The starting design is a nanobody (VHH) modelled against a cupin type-2 domain-containing protein from Actinomycetes.

Target sequence: MAGESPVRGVVAHKSLPNRSPAHGCAENSVFPWPEAGLPPFGAMNCCIAAGARSDPDSHNQDEVAFVYRGSGELLTGSERTALRAGDMIFLPRNVEHVFSNTGATEDLAFFSVWWPRIEPPNLP

Starting nanobody: EVQLVESGGGLVQAGGSLGLSCSASGLTYDDVKMGWYRQAPGKQREFVARINDEGKTEYADTVKGRFTISRDNAKNTVYLQMNSLKPEDTAVYYCSSRVGRDFKYWGQGTLVTVSS

Predicted starting complex, target first:
């Protein structure tokens, strides 16, 4: 079949998790990948340096986060929820939240998925 | 494309006031948050103020009572009124816009210098 597109296949993303800058938080969007395109959800790898915290955030999208390294706290309203590697978090839309790394030395790292994904502005 | 354009920066004496504005174009979503960050020489960028599309505001502790953020949703414009300015408020002020969890946009910045 001449001219057929390359067969899509399984690919392993070979990079290490993003590391936070020495003074803040780092985020890396997961998609798009050539092999997978742009799914109907967004995803991001997030790292927060020791002693740092994310900006307060809320959005009209549900989010699930999986903590894969480190420990800290999730702040929602007046609630503080301890976080550690292995924890999964569901964040309902419009709930304001802050991820806080209360540790001394290790990054707090988590993988987030939210839905629906928002299309870029100005699309027809 | 999304563009954020700041204006109103300049030189002002300590104790004085200055108003910044930020005009957004290309934003066609309802759930847009607008805000201001600043970066002083030799320091990390820091949060100053944020306002959501319903008018709810947040401020950094260092500016509460002195700065007021507001927005005109019809014009997609956000304003920062800065009163009782101090030399430590000297910074490049950046307009920011957030659309959901997906998009973050930044302006080019406007320099505010507060002299003694």
């Amino acid at each position: 079949m001449a001219g057929e597109s390359p067969v899509r296949g399984v690919v392993a993303h070979k990079s290490l998790p993003n590391r936070s800058p020495a003074h803040g938080c780092a985020e890396n969007s997961v998609f798009p990948w050539p092999e997978a395109g742009l799914p109907p959800f967004g995803a991001m790898n997030c790292c927060i340096a020791a002693g740092a915290r994310s900006d307060p955030d809320s959005h009209n999208q549900d989010e699930v986060a999986f903590v894969y390294r480190g420990s800290g706290e999730l702040l929602t309203g007046s609630e503080r929820t301890a976080l550690r590697a292995g924890d999964m978090i569901f964040l309902p839309r419009n709930v304001e939240h802050v991820f806080s790394n209360t540790g001394a030395t290790e990054d707090l790292a988590f993988f987030s998925v939210w839905w629906p994904r928002i299309e870029p502005p100005n699309l027809p | 494309e999304v563009q954020l354009v700041e204006s109103g920066g300049g030189l002002v004496q300590a104790g004085g006031s200055l108003g910044l504005s930020c005009s957004a174009s290309g934003l066609t979503y309802d759930d847009v948050k607008m805000g201001w960050y600043r970066q002083a020489p030799g320091k990390q960028r820091e949060f100053v103020a944020r306002i959501n599309d319903e008018g709810k505001t947040e401020y950094a502790d260092t500016v509460k009572g002195r700065f007021t953020i507001s927005r005109d949703n019809a014009k997609n414009t956000v304003y920062l009124q800065m009163n009782s300015l101090k030399p430590e408020d000297t910074a490049v002020y950046y307009c920011s816009s957030r659309v959901g969890r997906d998009f973050k946009y930044w302006g080019q910045g406007t320099l505010v210098t507060v002299s003694s």

Numbering runs sequentially along each chain and follows no antibody scheme. Every structure and outcome here is a computed prediction, untested by experiment.

The nanobody's CDR3 makes most of the contacts. Its R101 lies against target H59 and W114 and forms a salt bridge with target E63, while its D102 hydrogen-bonds to target Q61, W114 and the I118 backbone. Binder Y29, V99, F103 and Y105 cover the target loop from I118 to P121. Along another target loop, binder Y37, R50, R98 and K33 meet D55, P56, D57 and S58, respectively. Each variant is built on the best design so far, the incumbent, and compared with it.

## Variant 1: E58I/R101K

E58I/R101K, in CDR2 and CDR3, outperforms the starting design in silico. Binder E58 puts a negative charge near target E96. Isoleucine removes that repulsion and packs against target P56 and E96, and binder R50 gains a salt bridge to E96.

At 101, lysine keeps arginine's contacts, including a backbone hydrogen bond to target Q61, and pairs with target D57 as well as E63. Binder R98 loses D57, while binder K104 gains target D55 and binder F47 meets target P56. Either mutation could explain the gain, and both carry forward.

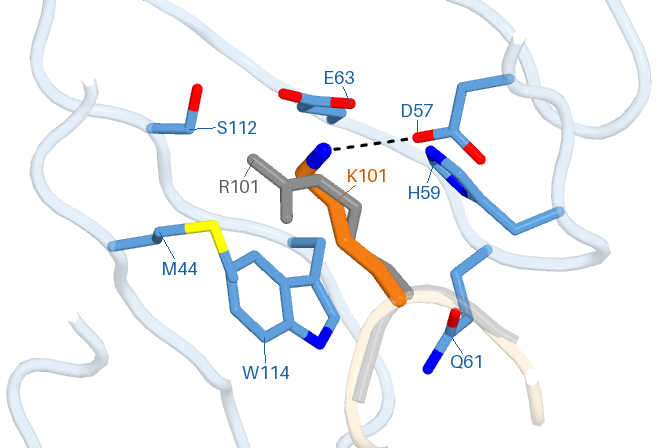
R101K, with the old side chain in gray, the new in orange, and target residues including D57, H59, E63 and W114 in blue. These views use one predicted model apiece and draw its polar contacts as dashes; the text counts only contacts that most of the models share.

## Variant 2: I58M/K101G

The calculation disfavors I58M/K101G. Methionine touches the same target residues as isoleucine, but glycine at 101 keeps only the backbone bond to target Q61. Losing both salt bridges and the packing against target H59 and W114 is the likelier cost.

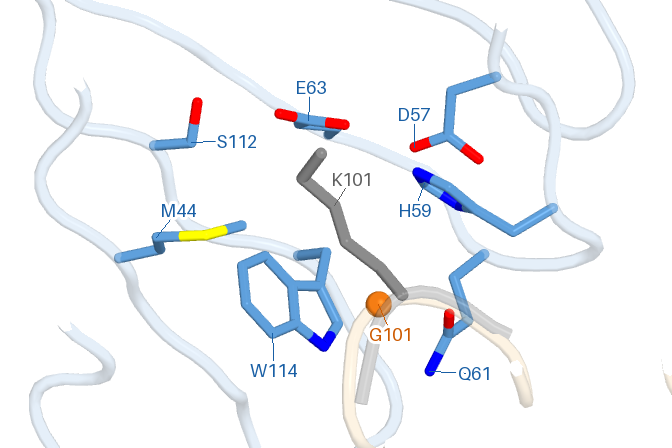
K101G among target D57, H59, Q61, E63 and W114.

## Variant 3: D31G/R50K/I58V/V99T

D31G/R50K/I58V/V99T, spanning all three CDRs, is expected to hurt badly. In the incumbent, R50 and I58 engage target E96, and V99 rests on target I118. Shorter or more polar replacements may weaken these contacts, but the variant cannot be placed reliably on the target, so the cause remains open.

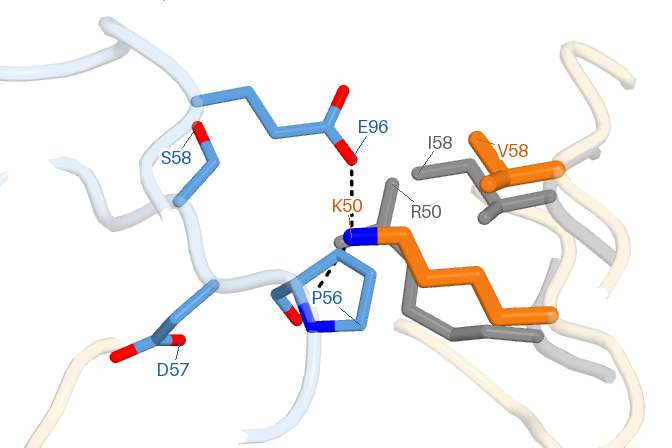
R50K and I58V with target P56, D57, S58 and E96.

## Variant 4: Y29F/I58T/R98S/F103Y

Y29F/I58T/R98S/F103Y underperforms in silico. Binder positions 29 and 103 both let go of target I118, and serine cannot keep R98's salt bridge to target E27. Binder T58 only grazes target E96, which also loses its pairing with R50. New packing elsewhere apparently fails to offset these scattered losses.

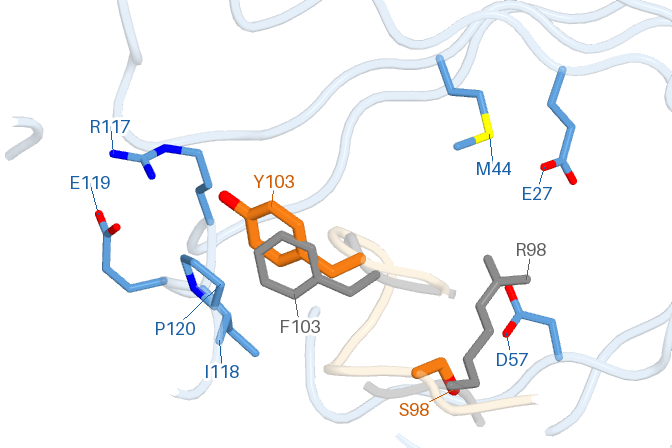
F103Y and R98S with target E27, D57 and R117 to P120.

## Variant 5: T28D

T28D makes essentially no difference in the calculation and is not kept. Neither side chain at this CDR1 position holds a lasting contact with the target, and a new hydrogen bond from binder D31 to the target's N60 backbone brings no clear benefit.

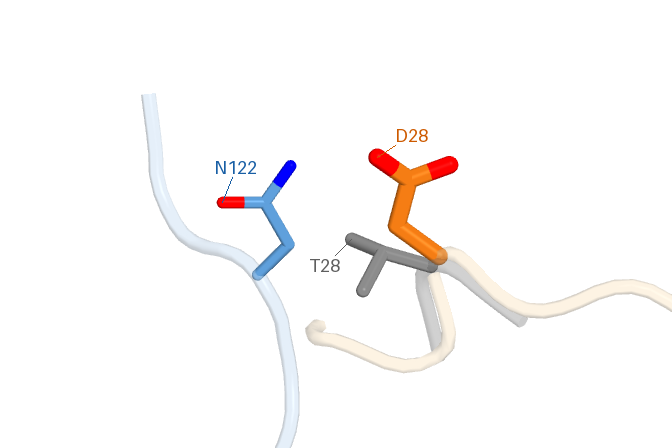
T28D with target N122.

## Variant 6: Y29H/I58T/V99Y/D102L

Y29H/I58T/V99Y/D102L is strongly disfavored by the calculation. Leucine's side chain cannot reproduce the hydrogen bonds from binder D102 to target Q61, W114 and I118. Binder positions 29 and 99 also lose their packing on I118. The broken polar network is a plausible main cause, though no variant tests D102L alone.

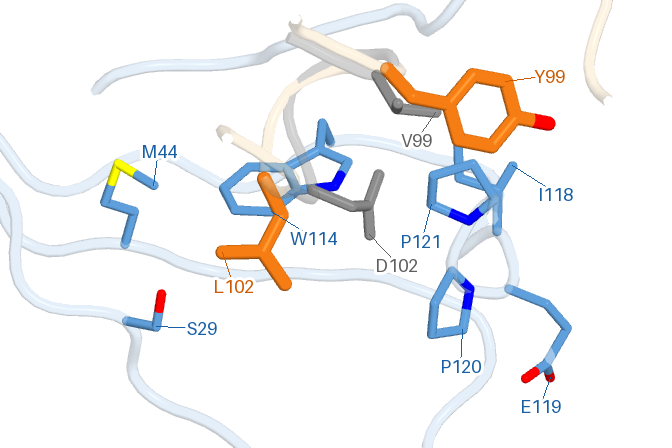
D102L and V99Y with target S29, M44, W114 and I118 to P121.

## Variant 7: R50M/G100D

In silico, R50M/G100D underperforms by a wide margin. Methionine gives up the salt bridge to target E96. In CDR3, aspartate presses against target H59, Q61 and I118, which glycine only brushes, and bonds to the N60 backbone. Added contacts need not help: crowding a charge into this spot may cost more than it returns.

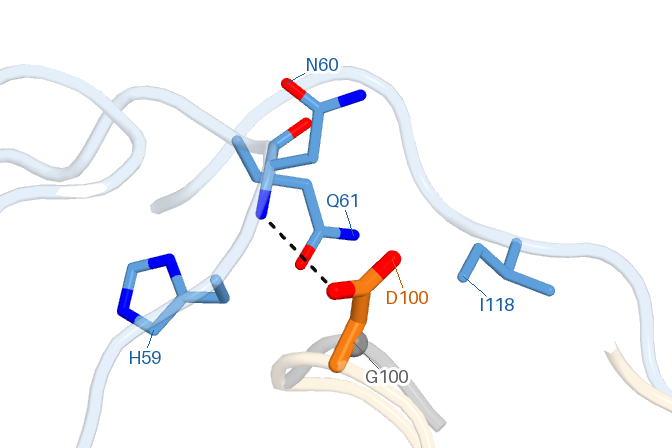
G100D beside target H59, N60, Q61 and I118.

## Variant 8: K101Y

K101Y alone is expected to hurt greatly. Tyrosine packs extensively and hydrogen-bonds to target H59, E63 and H97, but forfeits the salt bridges to D57 and E63. Binder R50 and K104 lose their bridges too. This acidic pocket seems to suit a slender cation far better than a bulky neutral ring.

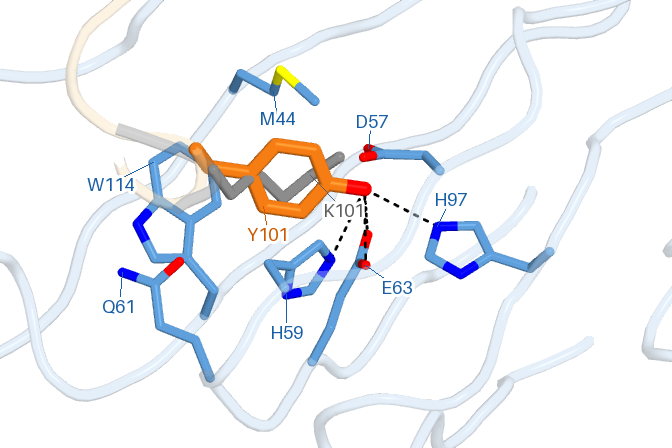
K101Y among target M44, D57, H59, E63, H97 and W114.

## Variant 9: K33R/F103G

The calculation heavily disfavors K33R/F103G. The incumbent's K33, in CDR1, bonds to the target's S58 backbone, and its F103 covers target I118 to P120. Glycine removes that cover and may loosen CDR3, but without a dependable pose for the variant, this is conjecture.

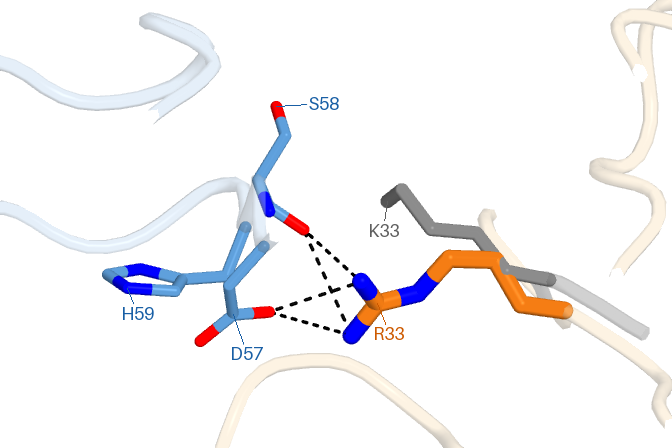
K33R with target D57, S58 and H59.

## Variant 10: N52D

N52D is favored by the calculation and joins the incumbent. This CDR2 position has no stable target contact before or after. Binder R98 regains its salt bridge to target D57, but that also happens in several disfavored variants, so the contacts do not clearly explain the gain.

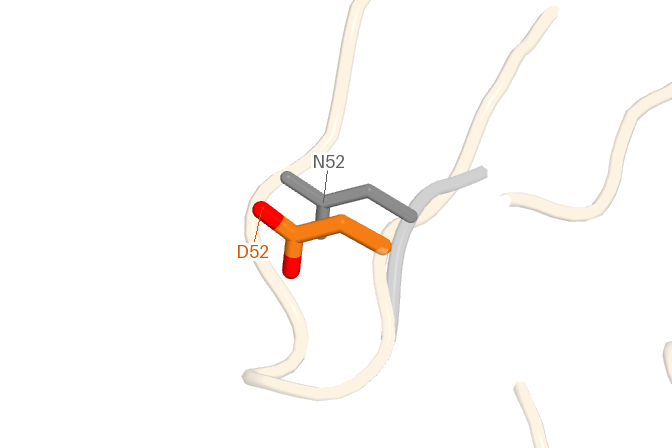
N52D, with no target residue near enough to draw.

## Variant 11: R50Y/F103P

R50Y/F103P underperforms severely in silico, and no trustworthy pose emerges. Tyrosine lacks the charge that pairs binder R50 with target E96, while proline restricts the CDR3 backbone where F103 meets target I118 to P120. Either could be responsible.

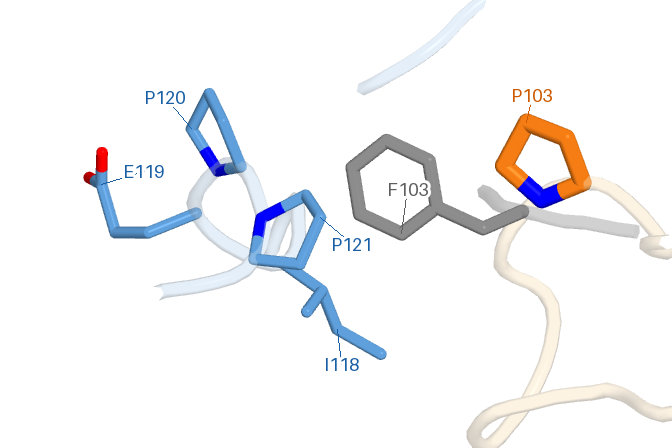
F103P, overlaid on the earlier design's pose, with target I118 to P121.

## Variant 12: G26S/Y29T/I58T/K101S

Together, G26S/Y29T/I58T/K101S are expected to hurt substantially. Binder S101 hydrogen-bonds to target H59 but has no charge to offer D57 and E63. Binder T29 loses tyrosine's hold on target I118, E119 and P121, and T58 scarcely reaches target E96. New packing from S26 onto target L123 and P124 does not rescue the combination.

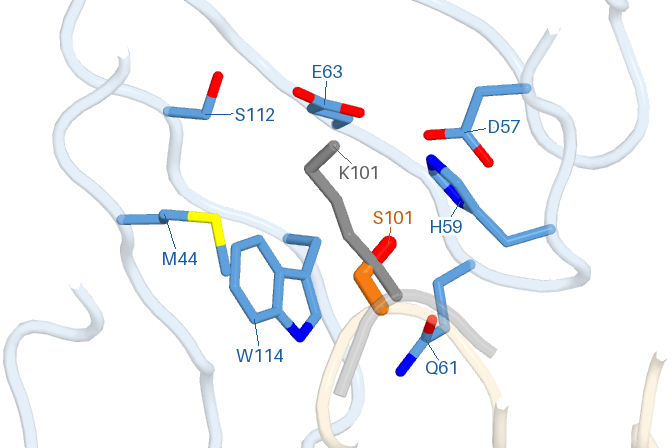
K101S among target D57, H59, Q61, E63 and W114.

## Variant 13: K104R

K104R performs about level with the incumbent in silico and is not adopted. In this incumbent, the CDR3 lysine only skims target E27, whereas arginine forms a salt bridge with target D55. The framework gains contacts with target P21 and A22 but loses a hydrogen bond to G24, so the changes may offset one another.

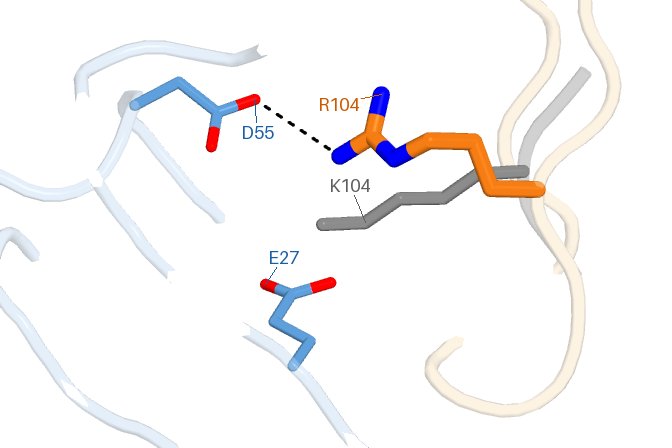
K104R with target E27 and D55.

## Variant 14: G26Y/K33V/G100M/Y105D

G26Y/K33V/G100M/Y105D is sharply disfavored by the calculation. Binder positions 33 and 105 lose only light contacts, while Y26 gains packing on target L123 and P124, and M100 on target N60, Q61 and I118. The contacts offer no clear explanation. As in variant 7, replacing G100 may strain CDR3, though neither variant isolates it.

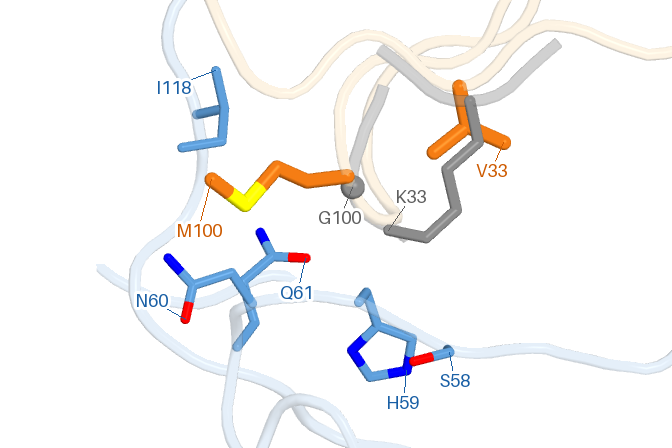
G100M and K33V with target S58 to Q61 and I118.

## Variant 15: K101E

The charge reversal K101E is expected to hurt. Glutamate still lies against target H59 and W114 and adds a hydrogen bond to H59, but it now faces D57 and E63 with a like charge. This single mutation supports the inference that the pocket prefers a cation. Tyrosine's larger penalty suggests that shape matters too.

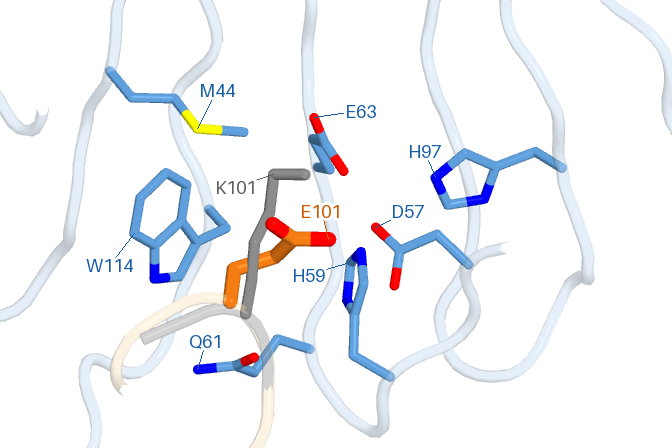
K101E among target D57, H59, E63, H97 and W114.

## Variant 16: D31G/V99A/K101L/Y105N

D31G/V99A/K101L/Y105N greatly underperforms the incumbent in silico. Leucine at 101 preserves packing on target H59 and W114 but neither salt bridge. Alanine at 99 hardly reaches target I118, which also loses binder Y29. Weakening the charged pocket and the hydrophobic patch together may account for the size of the drop.

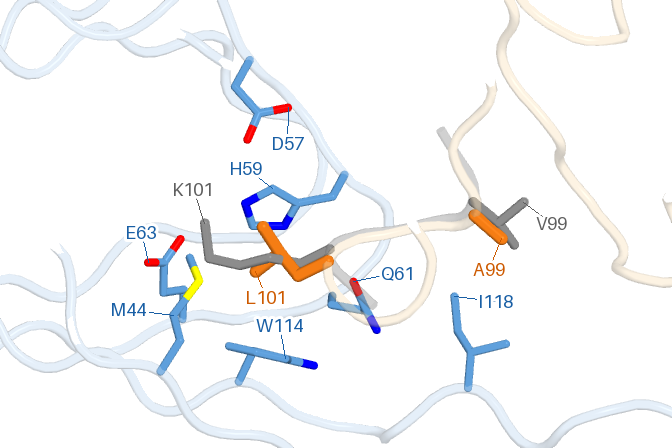
K101L and V99A with target D57, H59, E63, W114 and I118.

## Variant 17: R98N/K101N

R98N/K101N is disfavored by the calculation. These CDR3 mutations remove both positive partners of target D57, along with the bridge to target E63. Binder N101 hydrogen-bonds to target H59, but a neutral amide appears to be a poor substitute for charge pairing.

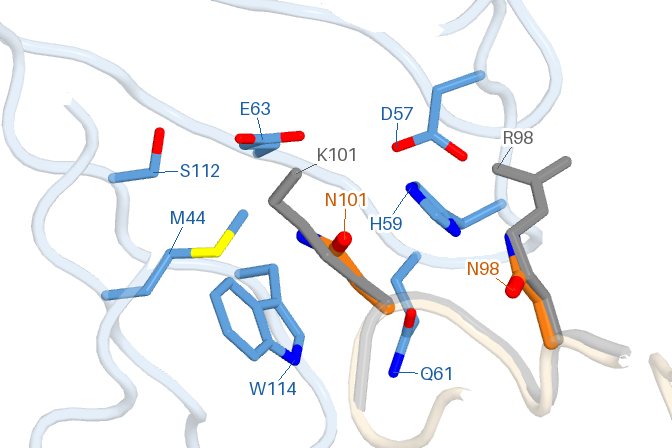
K101N and R98N with target D57, H59, Q61, E63 and W114.

## Variant 18: R50E/F103M

In silico, R50E/F103M underperforms. Methionine retains phenylalanine's contacts with target I118 to P120, so suspicion falls on binder position 50, where glutamate loses the salt bridge to target E96. The framework's hydrogen bond to target G24 also disappears.

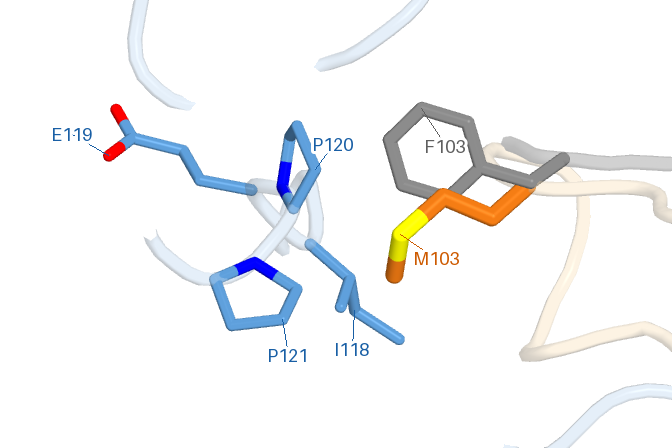
F103M beside target I118 to P121.

## Variant 19: T28D/E54D/F103L/K104R

T28D/E54D/F103L/K104R is expected to help and becomes the incumbent. Binder R104 pairs with target D55, while the smaller L103 keeps packing only on target P120. Neither new aspartate contacts the target steadily. In CDR2, K56 gains a salt bridge to target E96, although D52 now sits near that same negative charge. T28D and K104R each change little when tried alone, so the benefit may come from E54D, F103L or the combination.

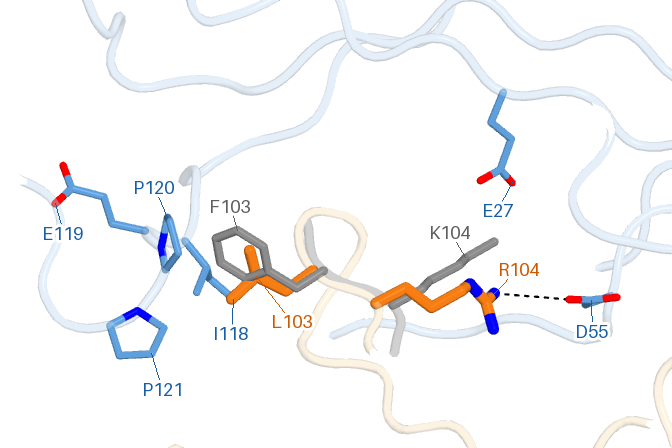
F103L and K104R with target E27, D55 and I118 to P121.

## The resulting design

The best design overall carries T28D/N52D/E54D/E58I/R101K/F103L/K104R. It far outperforms the starting nanobody in silico, and its interface is predicted with confidence.

Final sequence: EVQLVESGGGLVQAGGSLGLSCSASGLDYDDVKMGWYRQAPGKQREFVARIDDDGKTIYADTVKGRFTISRDNAKNTVYLQMNSLKPEDTAVYYCSSRVGKDLRYWGQGTLVTVSS

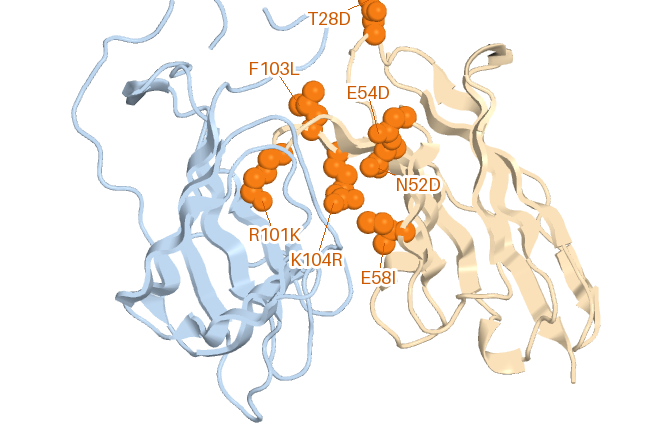
The whole final complex, with the target in pale blue, the binder in pale orange, and side chains that differ from the start as orange spheres.

The predictions favor a binder that meets this target's acidic residues with positive charges. The clearest case is lysine at 101, which lies along target H59 and W114 and pairs with D57 and E63. Beside it, binder D102 supplies a hydrogen-bond network. Binder R98 and R104 pair with target D57 and D55, while R50 and K56 meet target E96.

Around these charges, the favored designs use nonpolar packing: isoleucine at 58 by target P56 and E96, Y29 and V99 on target I118, and leucine or phenylalanine at 103 against target P120.

The calculations argue most directly against an acid or a bulky ring at 101. Replacing binder Y29, R50, G100 or D102, or putting glycine or proline at 103, also looks unfavorable, though that evidence comes from combined mutations. Extra contacts alone are a poor guide, and the predictions favor preserving the charge pairs and the packing beside them.